# Side chains at a nanobody interface with a helix-turn-helix protein

The target was a sigma factor-like helix-turn-helix DNA-binding protein from Mycoplasmatota, possibly a single domain of it. The binder was a 125-residue nanobody, numbered here sequentially rather than by an antibody scheme.

Target sequence: MEIEKRTRFLELWDKYRHFLTVKQQEIFQMYLIEDMSYGEIGEILNTTRNNAYESVKSSMNKLEEIDKKMKG

Starting nanobody: EVQLLESGGGLVQPGGSLRLSCAASGFTLSYGLMSWVRQAPGKGPEWVSGIRVRTGSTYYARSVKGRFTISRDNSKNTLYLQMNSLRAEDTAVYYCARFDFIYDSSGNEHIFYYRGQGTLVTVSS

Structure prediction before any mutation:
């Protein structure tokens, strides 16, 4: 992930992480904070790489949508 | 349909306290996340605090944690924000807000955001 994009999502995470489900928070923390791959997340959580990918994508979209809704 | 009405704002000295109220109608408080959002003059909106209606779990921005307390009274469909140890930087219009997360038949998530008209809090000597 680009450093600018990571910085943006760290800011969004700090502000809005409580809007995510507990499971989304767990997966997104592993991805964003701990810098794990989708495969590593899947192995640790006994789920698929694709499920980890979809959860991260959904979380990113939700954090951005919340920020957009508040600003606009 | 959905209505959120804030009250309790006013002028207070630094170190003082205020209690904000939000009367809610047009939806149940049994689902979702109810929030307080503030907007200081010349600045963008800032999420301050939230409470999950089903569980009662509370969350706070770092700038207010330890000083502000969010609560609710489901029998009156009312949300509260107790603000203590107020500082000049807490001066803002405070909004009661609600985020609804709704899935359509295709499994896509839609986010709806509702905000009241706000109540002004001024912290000044």
């Amino acid at each position: 992930m680009e450093i600018e994009k990571r910085t943006r999502f760290l800011e969004l995470w700090d502000k809005y992480r409580h809007f995510l489900t507990v499971k989304q928070q767990e997966i997104f923390q592993m991805y964003l904070i701990e810098d794990m791959s989708y495969g590593e997340i899947g192995e640790i959580l006994n789920t698929t790489r694709n499920n980890a990918y979809e959860s991260v994508k959904s979380s990113m979209n939700k954090l951005e949508e919340i920020d957009k809704k508040m600003k606009g | 349909e959905v209505q959120l009405l804030e009250s309790g704002g006013g002028l207070v000295q630094p170190g003082g306290s205020l209690r904000l109220s939000c009367a809610a109608s047009g939806f149940t408080l049994s689902y979702g996340l109810m929030s307080w959002v503030r907007q200081a003059p010349g600045k963008g909106p800032e999420w301050v605090s939230g409470i999950r209606v089903r569980t009662g779990s509370t969350y706070y921005a770092r700038s207010v944690k330890g000083r502000f307390t969010i609560s609710r009274d489901n029998s009156k469909n009312t949300l509260y924000l107790q603000m203590n140890s107020l500082r000049a930087e807490d001066t803002a219009v405070y909004y009661c807000a609600r985020f609804d997360f709704i899935y359509d038949s295709s499994g896509n998530e839609h986010i709806f955001y509702y905000r009241g008209q706000g109540t002004l809090v001024t912290v000044s000597s």

All structures and effects on binding came from computational prediction, not laboratory measurement.

The site lay on two helical stretches of the target, Asp14 to Phe19 and Lys62 to Lys71. Phe19, Ile66 and Met70 offered hydrophobic surface, among polar neighbours such as His18, Lys62, Glu65 and Lys69.

Each design made substitutions in the baseline, meaning the best nanobody so far, which was initially the starting sequence.

## 1. Tyr59 to Phe and Tyr113 to Asn

The binder's Tyr59, in CDR2, rested against target His18, while Tyr113, in CDR3, lay against target Lys69 and Met70. Incorporating Phe59 and Asn113 was predicted to reduce affinity sharply. No reliable bound arrangement emerged. Replacing a ring with a small amide at 113 seemed more disruptive than removing a hydroxyl at 59, but this pair could not separate the two.

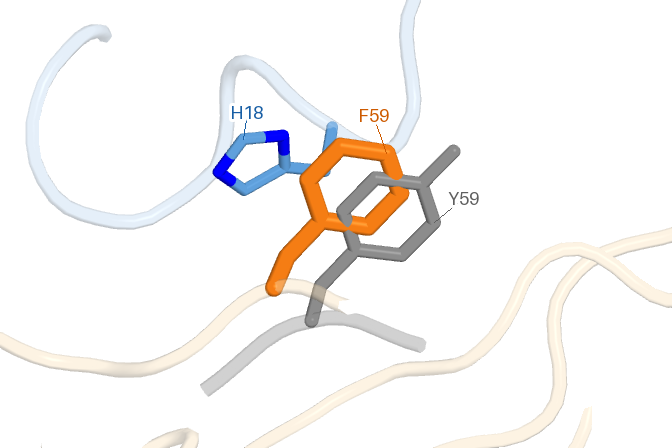
Tyr59 to Phe beside target His18, with the old side chain gray, the new one orange and the target blue. In every panel, a dashed line is a polar contact in that particular model; the description keeps to bonds found in a majority of the models.

## 2. Arg52 to Gln and Phe101 to His

Arg52, in CDR2, hydrogen-bonded to the target backbone at His18 and Leu20, and Phe101, in CDR3, touched target Phe19 and Lys62. For the variant with Gln52 and His101, binding was expected to be weaker than the baseline's. Its placement was uncertain. Either the shorter reach of Gln or the greater polarity of the His ring could have contributed.

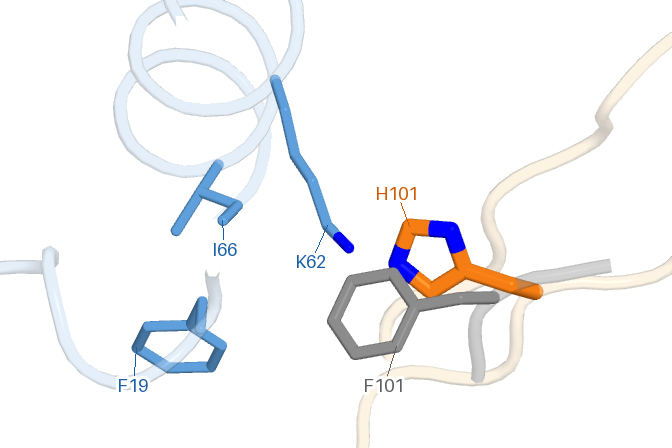
Phe101 to His, overlaid on the baseline's pose, with target Phe19, Lys62 and Ile66.

## 3. Glu109 to Trp

Glu109, in CDR3, lay against target Lys62 and formed a salt bridge with it. With Trp in its place, predicted affinity decreased relative to the baseline. The new contacts could not be established, but a neutral indole cannot form a salt bridge, which probably accounted for some of the loss.

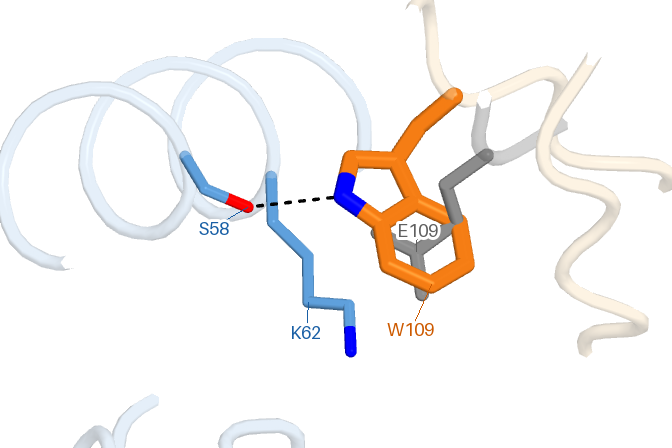
Glu109 to Trp, with target Ser58 and Lys62.

## 4. Glu109 to Thr

The same partner of target Lys62 was next changed to Thr. Benchmarked against the baseline, this design ranked far lower for predicted binding, and it gave no dependable complex. Thr lacks both the charge and the length of Glu. Trp may have cost less because its broad ring could still lie along a lysine.

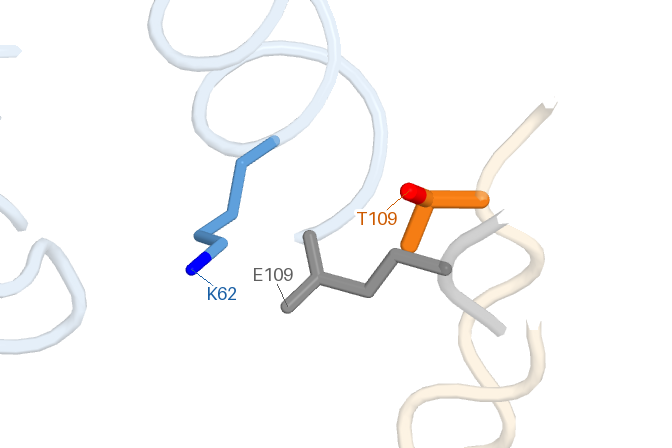
Glu109 to Thr, with target Lys62.

## 5. Leu33 to Ile and Tyr113 to Glu

Leu33, in CDR1, touched target Phe19, and Tyr113 covered target Lys69 and Met70. With Ile33 and Glu113, the computed verdict was a severely impaired binder. Its position on the target was unresolved. Branching nearer the backbone at 33 might have fitted poorly, and a carboxylate at 113 would have been an unfavorable neighbour for methionine, but neither effect was isolated.

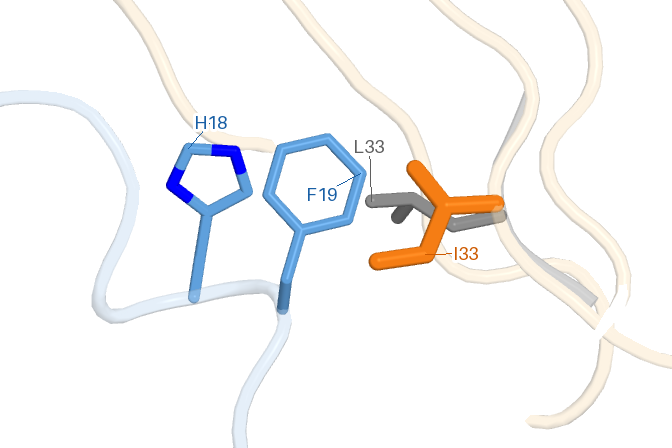
Leu33 to Ile, with target His18 and Phe19.

## 6. Tyr113 to Trp

Here Tyr113 alone was changed, giving a larger aromatic side chain where the binder met target Lys69 and Met70. Incorporating Trp was predicted to reduce affinity greatly. The modelled complex was too uncertain to interpret. Aromatic character was apparently insufficient, perhaps because the fused rings did not fit the space that tyrosine occupied.

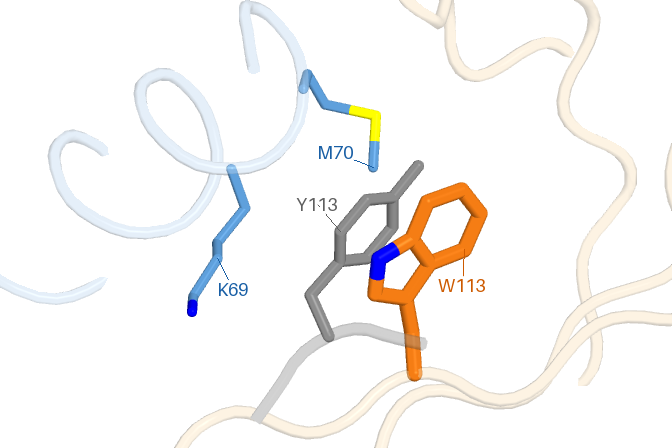
Tyr113 to Trp, with target Lys69 and Met70.

## 7. Phe99 to Leu

Phe99, in CDR3, spanned the target's hydrophobic patch of Phe19, Ile66 and Met70. For the Leu variant, binding was expected to be much weaker than the baseline's. No convincing binding mode was found. Leu is hydrophobic too, but it probably lacked the breadth to cover both helical stretches.

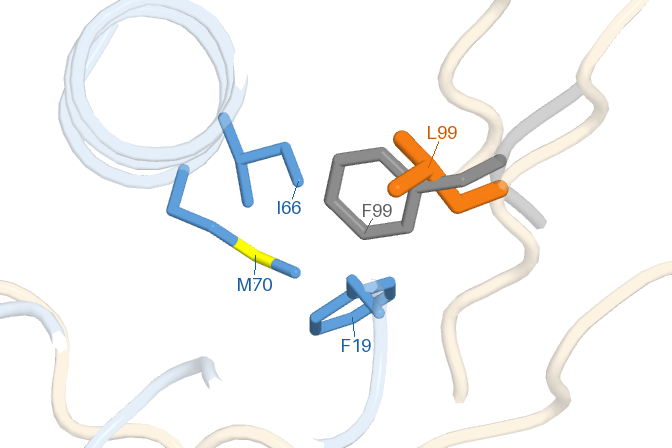
Phe99 to Leu, with target Phe19, Ile66 and Met70.

## 8. Arg52 to Tyr and Tyr59 to His

In the baseline, still the starting nanobody, Arg52 bonded to the backbone of target His18 and Leu20, and Tyr59 leaned on His18. Following substitution with Tyr52 and His59, predicted affinity increased greatly. Both were carried forward in the new baseline.

Tyr52 hydrogen-bonded to the backbone of target His18 but not Leu20, and His59 kept the packing against His18. Elsewhere, the binder's Ile111 gained contact with target Ile66. A stiff, neutral tyrosine may have held the backbone bond at less cost than a flexible, charged arginine, although this design alone could not apportion the credit.

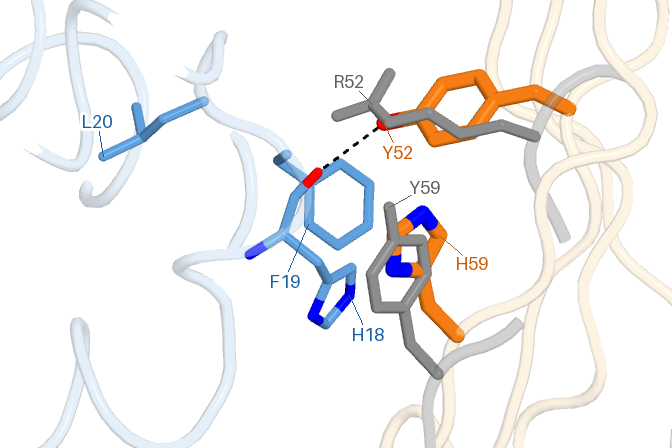
Arg52 to Tyr and Tyr59 to His, with target His18, Phe19 and Leu20.

## 9. His59 to Asn and Phe99 to Leu

His59 now touched target His18, while Phe99 still met target Phe19, Ile66 and Met70. Against the new baseline, the design with Asn59 and Leu99 ranked far lower for predicted binding. It could not be placed reliably. Leu99 had been costly alone in design 7 and was a likely cause again, leaving the effect of Asn59 unknown.

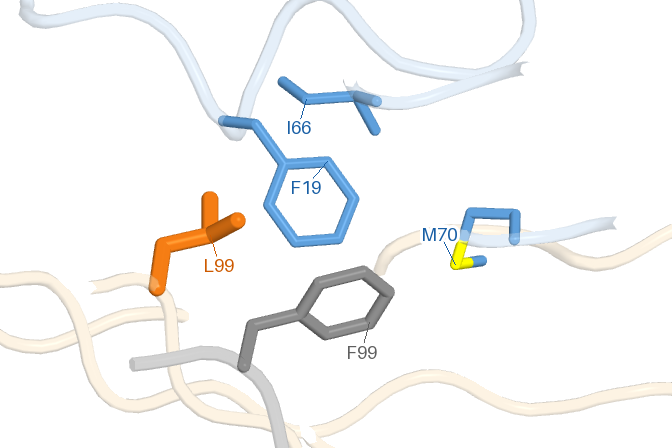
Phe99 to Leu, shown with target Phe19, Ile66 and Met70.

## 10. Phe101 to Gly

Phe101 lay against target Phe19 and Lys62, and Gly removed its side chain entirely. The predicted verdict was a greatly impaired binder, with no well-defined complex. Glycine offers almost no packing surface and frees the backbone, so the substitution may have both left a gap and loosened CDR3.

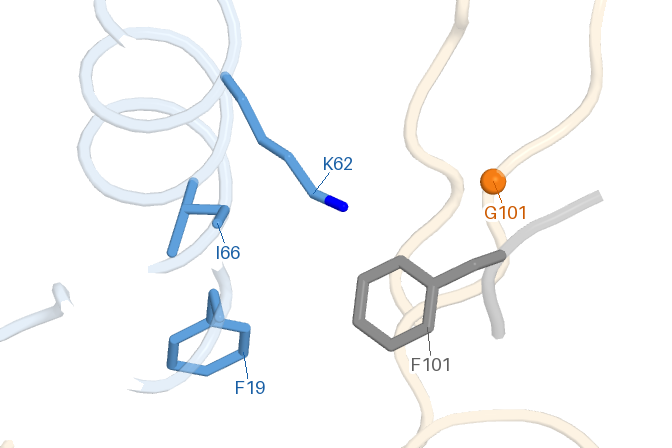
Phe101 to Gly, with target Phe19, Lys62 and Ile66.

## 11. Phe101 to Asp and Glu109 to Gln

Both binder residues engaged target Lys62: Glu109 by a salt bridge, and Phe101 by packing that extended to target Phe19. Incorporating Asp101 and Gln109 was predicted to reduce affinity steeply. The bound geometry remained uncertain. In effect, the negative charge moved to a position beside a hydrophobic ring, plausibly sacrificing both the packing and the original ion pair.

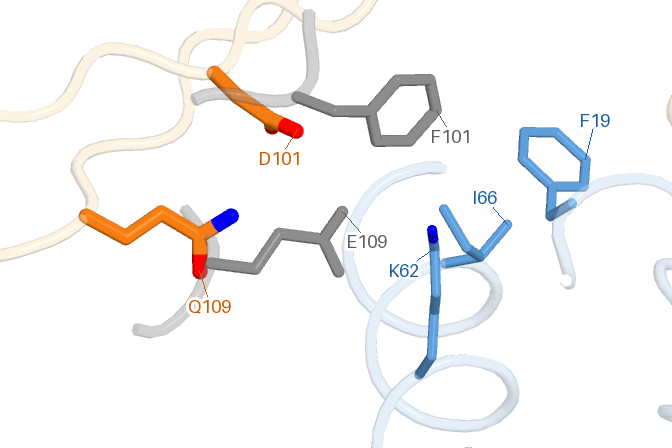
Phe101 to Asp and Glu109 to Gln, overlaid on the baseline's pose, with target Phe19, Lys62 and Ile66.

## 12. Tyr113 to Phe

This substitution removed only the hydroxyl from the ring facing target Lys69 and Met70. For the Phe variant, binding was expected to be weaker than the baseline's. Phe113 touched the same target residues, so the contacts did not explain the decline. The penalty was milder than with Trp, suggesting that a ring of tyrosine's size supplied part of what the position needed.

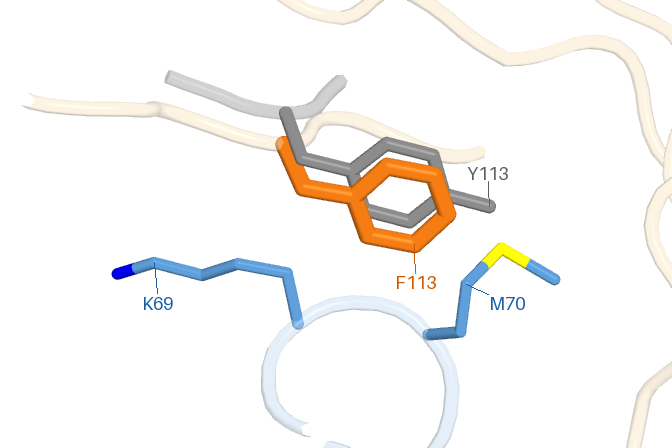
Tyr113 to Phe, with target Lys69 and Met70.

## 13. Phe99 to Ile

Ile replaced the binder ring that covered target Phe19, Ile66 and Met70. With the baseline as reference, computed affinity decreased sharply, and no trustworthy contacts could be assigned. Together with the Leu result, this suggested that the patch called for a large, flat side chain as well as a hydrophobic one.

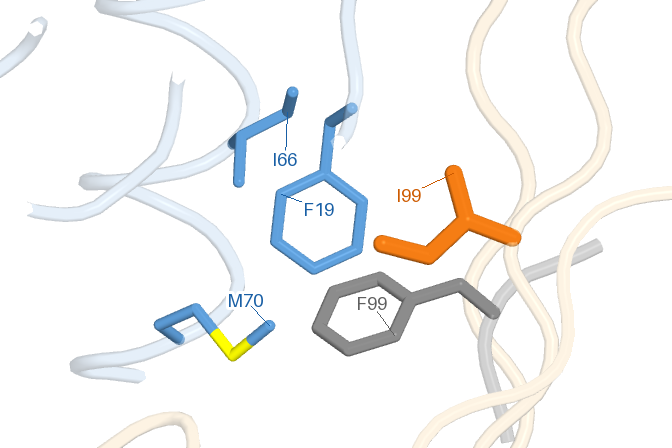
Phe99 to Ile, with target Phe19, Ile66 and Met70.

## 14. His59 to Tyr

His59, which rested on target His18, was returned to the starting Tyr while Tyr52 stayed. Benchmarked against the baseline, this design ranked higher for predicted binding and became the new baseline.

Tyr59 touched the same target histidine, perhaps more fully with its six-membered ring. Because this design differed from the start only at 52, it also pointed to Arg52 to Tyr as the source of the gain in design 8. A favorable pair of substitutions had concealed an unfavorable member.

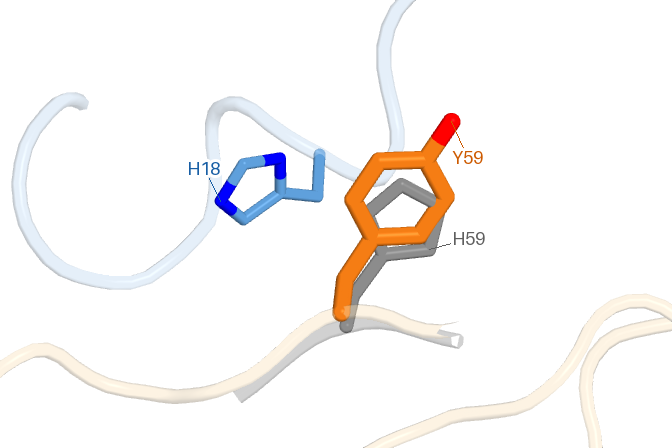
His59 to Tyr, with target His18.

## 15. Tyr113 to Asn

Tyr113, still against target Lys69 and Met70, was changed to Asn, this time by itself. The computed verdict was a badly impaired binder with no settled position on the target. The short polar amide probably could not replace the ring's packing, a loss that may also have sufficed to explain design 1.

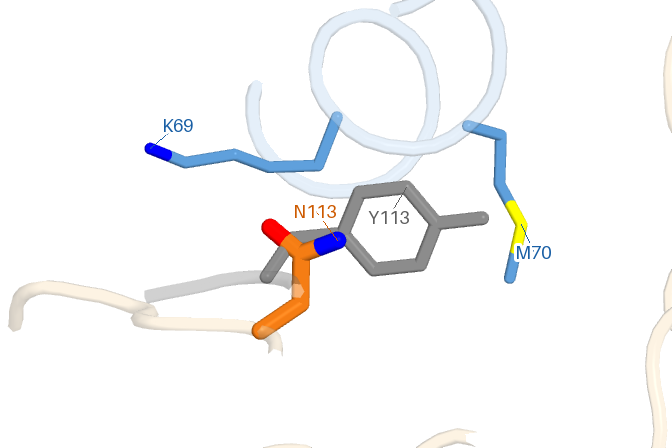
Tyr113 to Asn, with target Lys69 and Met70.

## 16. Tyr59 to Phe

The other substitution from design 1 took the hydroxyl off the binder ring beside target His18. Incorporating Phe59 was predicted to leave affinity about the same, and the baseline kept Tyr. Phe preserved the His18 contact, suggesting that the ring did the work here, whereas the same change had carried a cost at 113.

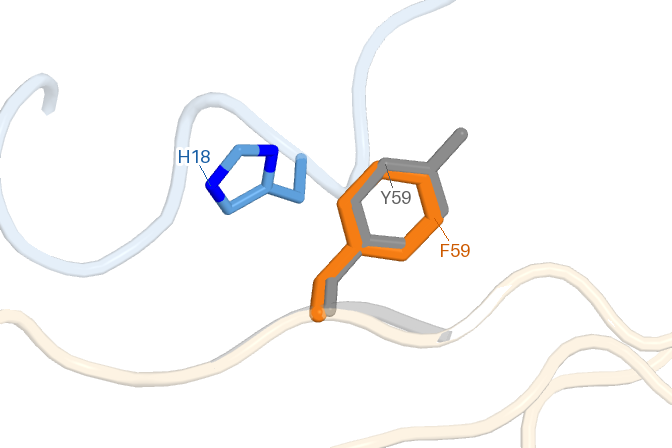
Tyr59 to Phe, with target His18.

## 17. Tyr52 to Glu and Tyr113 to Arg

Tyr52 hydrogen-bonded to the backbone of target His18, and Tyr113 lay across target Lys69 and Met70. For the variant with Glu52 and Arg113, binding was expected to be far weaker than the baseline's.

Glu52 made no consistent contact with the target. Arg113 lay along target Lys69 and bonded to its backbone, but did not retain the Met70 contact. Packing also shifted elsewhere: binder Phe99 gained target Lys69 and Phe101 gained target Ile66, while binder Trp47 lost target Phe19 and Ile111 lost target Ile66. The new interactions apparently could not offset the lost ones, though each substitution's share was unknown.

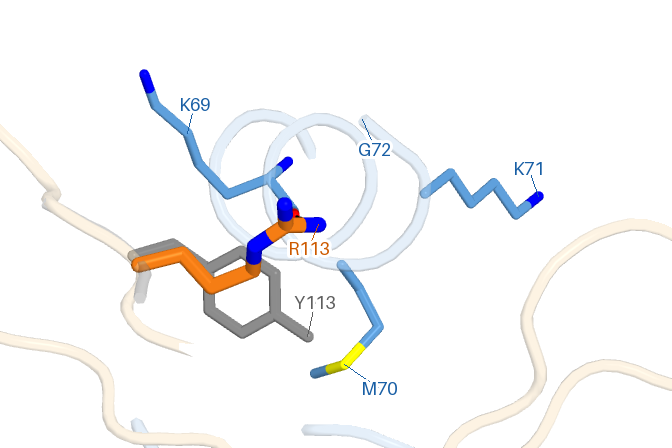
Tyr113 to Arg, with target Lys69, Met70, Lys71 and Gly72.

## 18. Ile111 to Glu

Ile111, in CDR3, nestled against target Lys62, Glu65 and Ile66, and its backbone hydrogen-bonded to target Lys69. Following substitution with Glu, predicted affinity fell far below the baseline's. No reliable complex was obtained. Despite the nearby lysines, a carboxylate here probably suffered from partial burial and from repulsion by target Glu65.

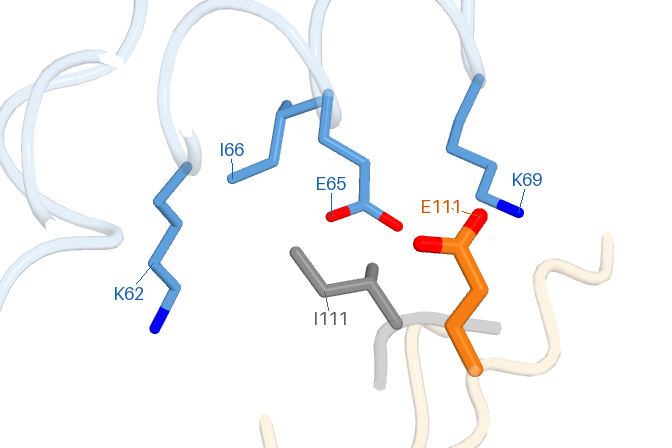
Ile111 to Glu, overlaid on the baseline's pose, with target Lys62, Glu65, Ile66 and Lys69.

## 19. Leu33 to Tyr and Ile111 to Asn

Leu33 met target Phe19, while Ile111 sat against target Lys62, Glu65 and Ile66. Compared with the baseline, the design with Tyr33 and Asn111 ranked far lower for predicted binding. Its contacts were unresolved. Crowding by the larger residue at 33, loss of nonpolar packing at 111, or both could have been responsible.

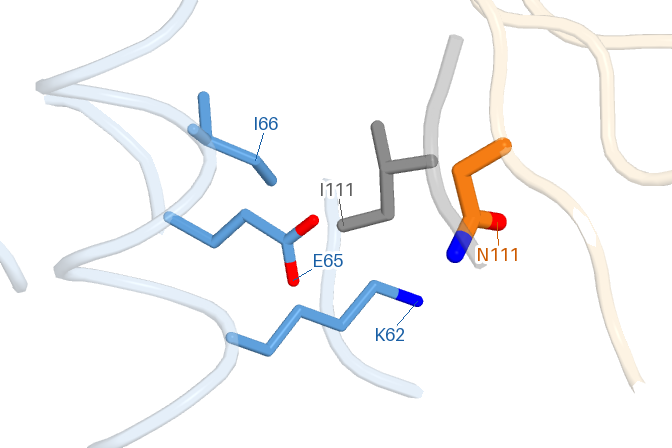
Ile111 to Asn, with target Lys62, Glu65 and Ile66.

## What the predictions favored

The best overall was design 14, which differed from the start only by Arg52 to Tyr. It ranked far above the start for predicted binding, and its interface was modelled with confidence.

Final nanobody: EVQLLESGGGLVQPGGSLRLSCAASGFTLSYGLMSWVRQAPGKGPEWVSGIYVRTGSTYYARSVKGRFTISRDNSKNTLYLQMNSLRAEDTAVYYCARFDFIYDSSGNEHIFYYRGQGTLVTVSS

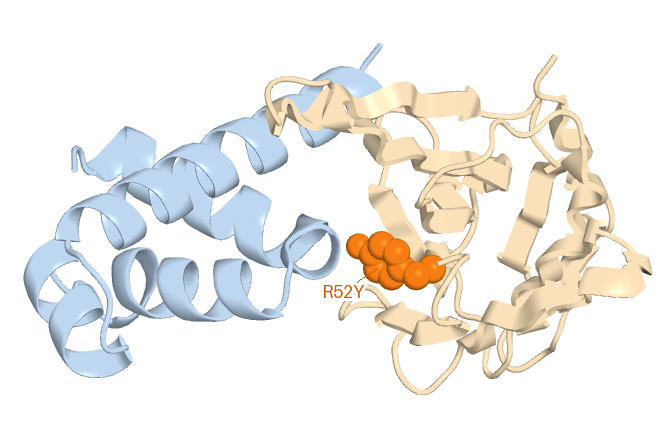
The whole final complex, with the target pale blue, the binder pale orange and the Arg52 to Tyr substitution as orange spheres.

The predictions favored a binder that covered the target's Phe19, Ile66 and Met70 with closely fitted side chains. CDR3 supplied much of this surface through Phe99, Phe101, Ile111 and Tyr113. Position 99 preferred an aromatic ring to Leu or Ile, and 113 preferred Tyr even to Phe or Trp. Binder Leu33 also touched this patch, but it was never varied alone.

Around target His18, the favored binder residues were Tyr52, bonding to the backbone, and either Tyr or Phe at 59. Opposite target Lys62, the preference was for Glu109 and its salt bridge. The binder's framework added packing from Val37, Pro45 and Trp47, and its Arg62 paired with target Asp14 while lying near the like charge of target Arg17. These framework positions were not tested.

The changes to avoid, on these predictions, were removing the rings at 99, 101 or 113, enlarging the ring at 113, putting a negative charge at 111 and giving up the one at 109.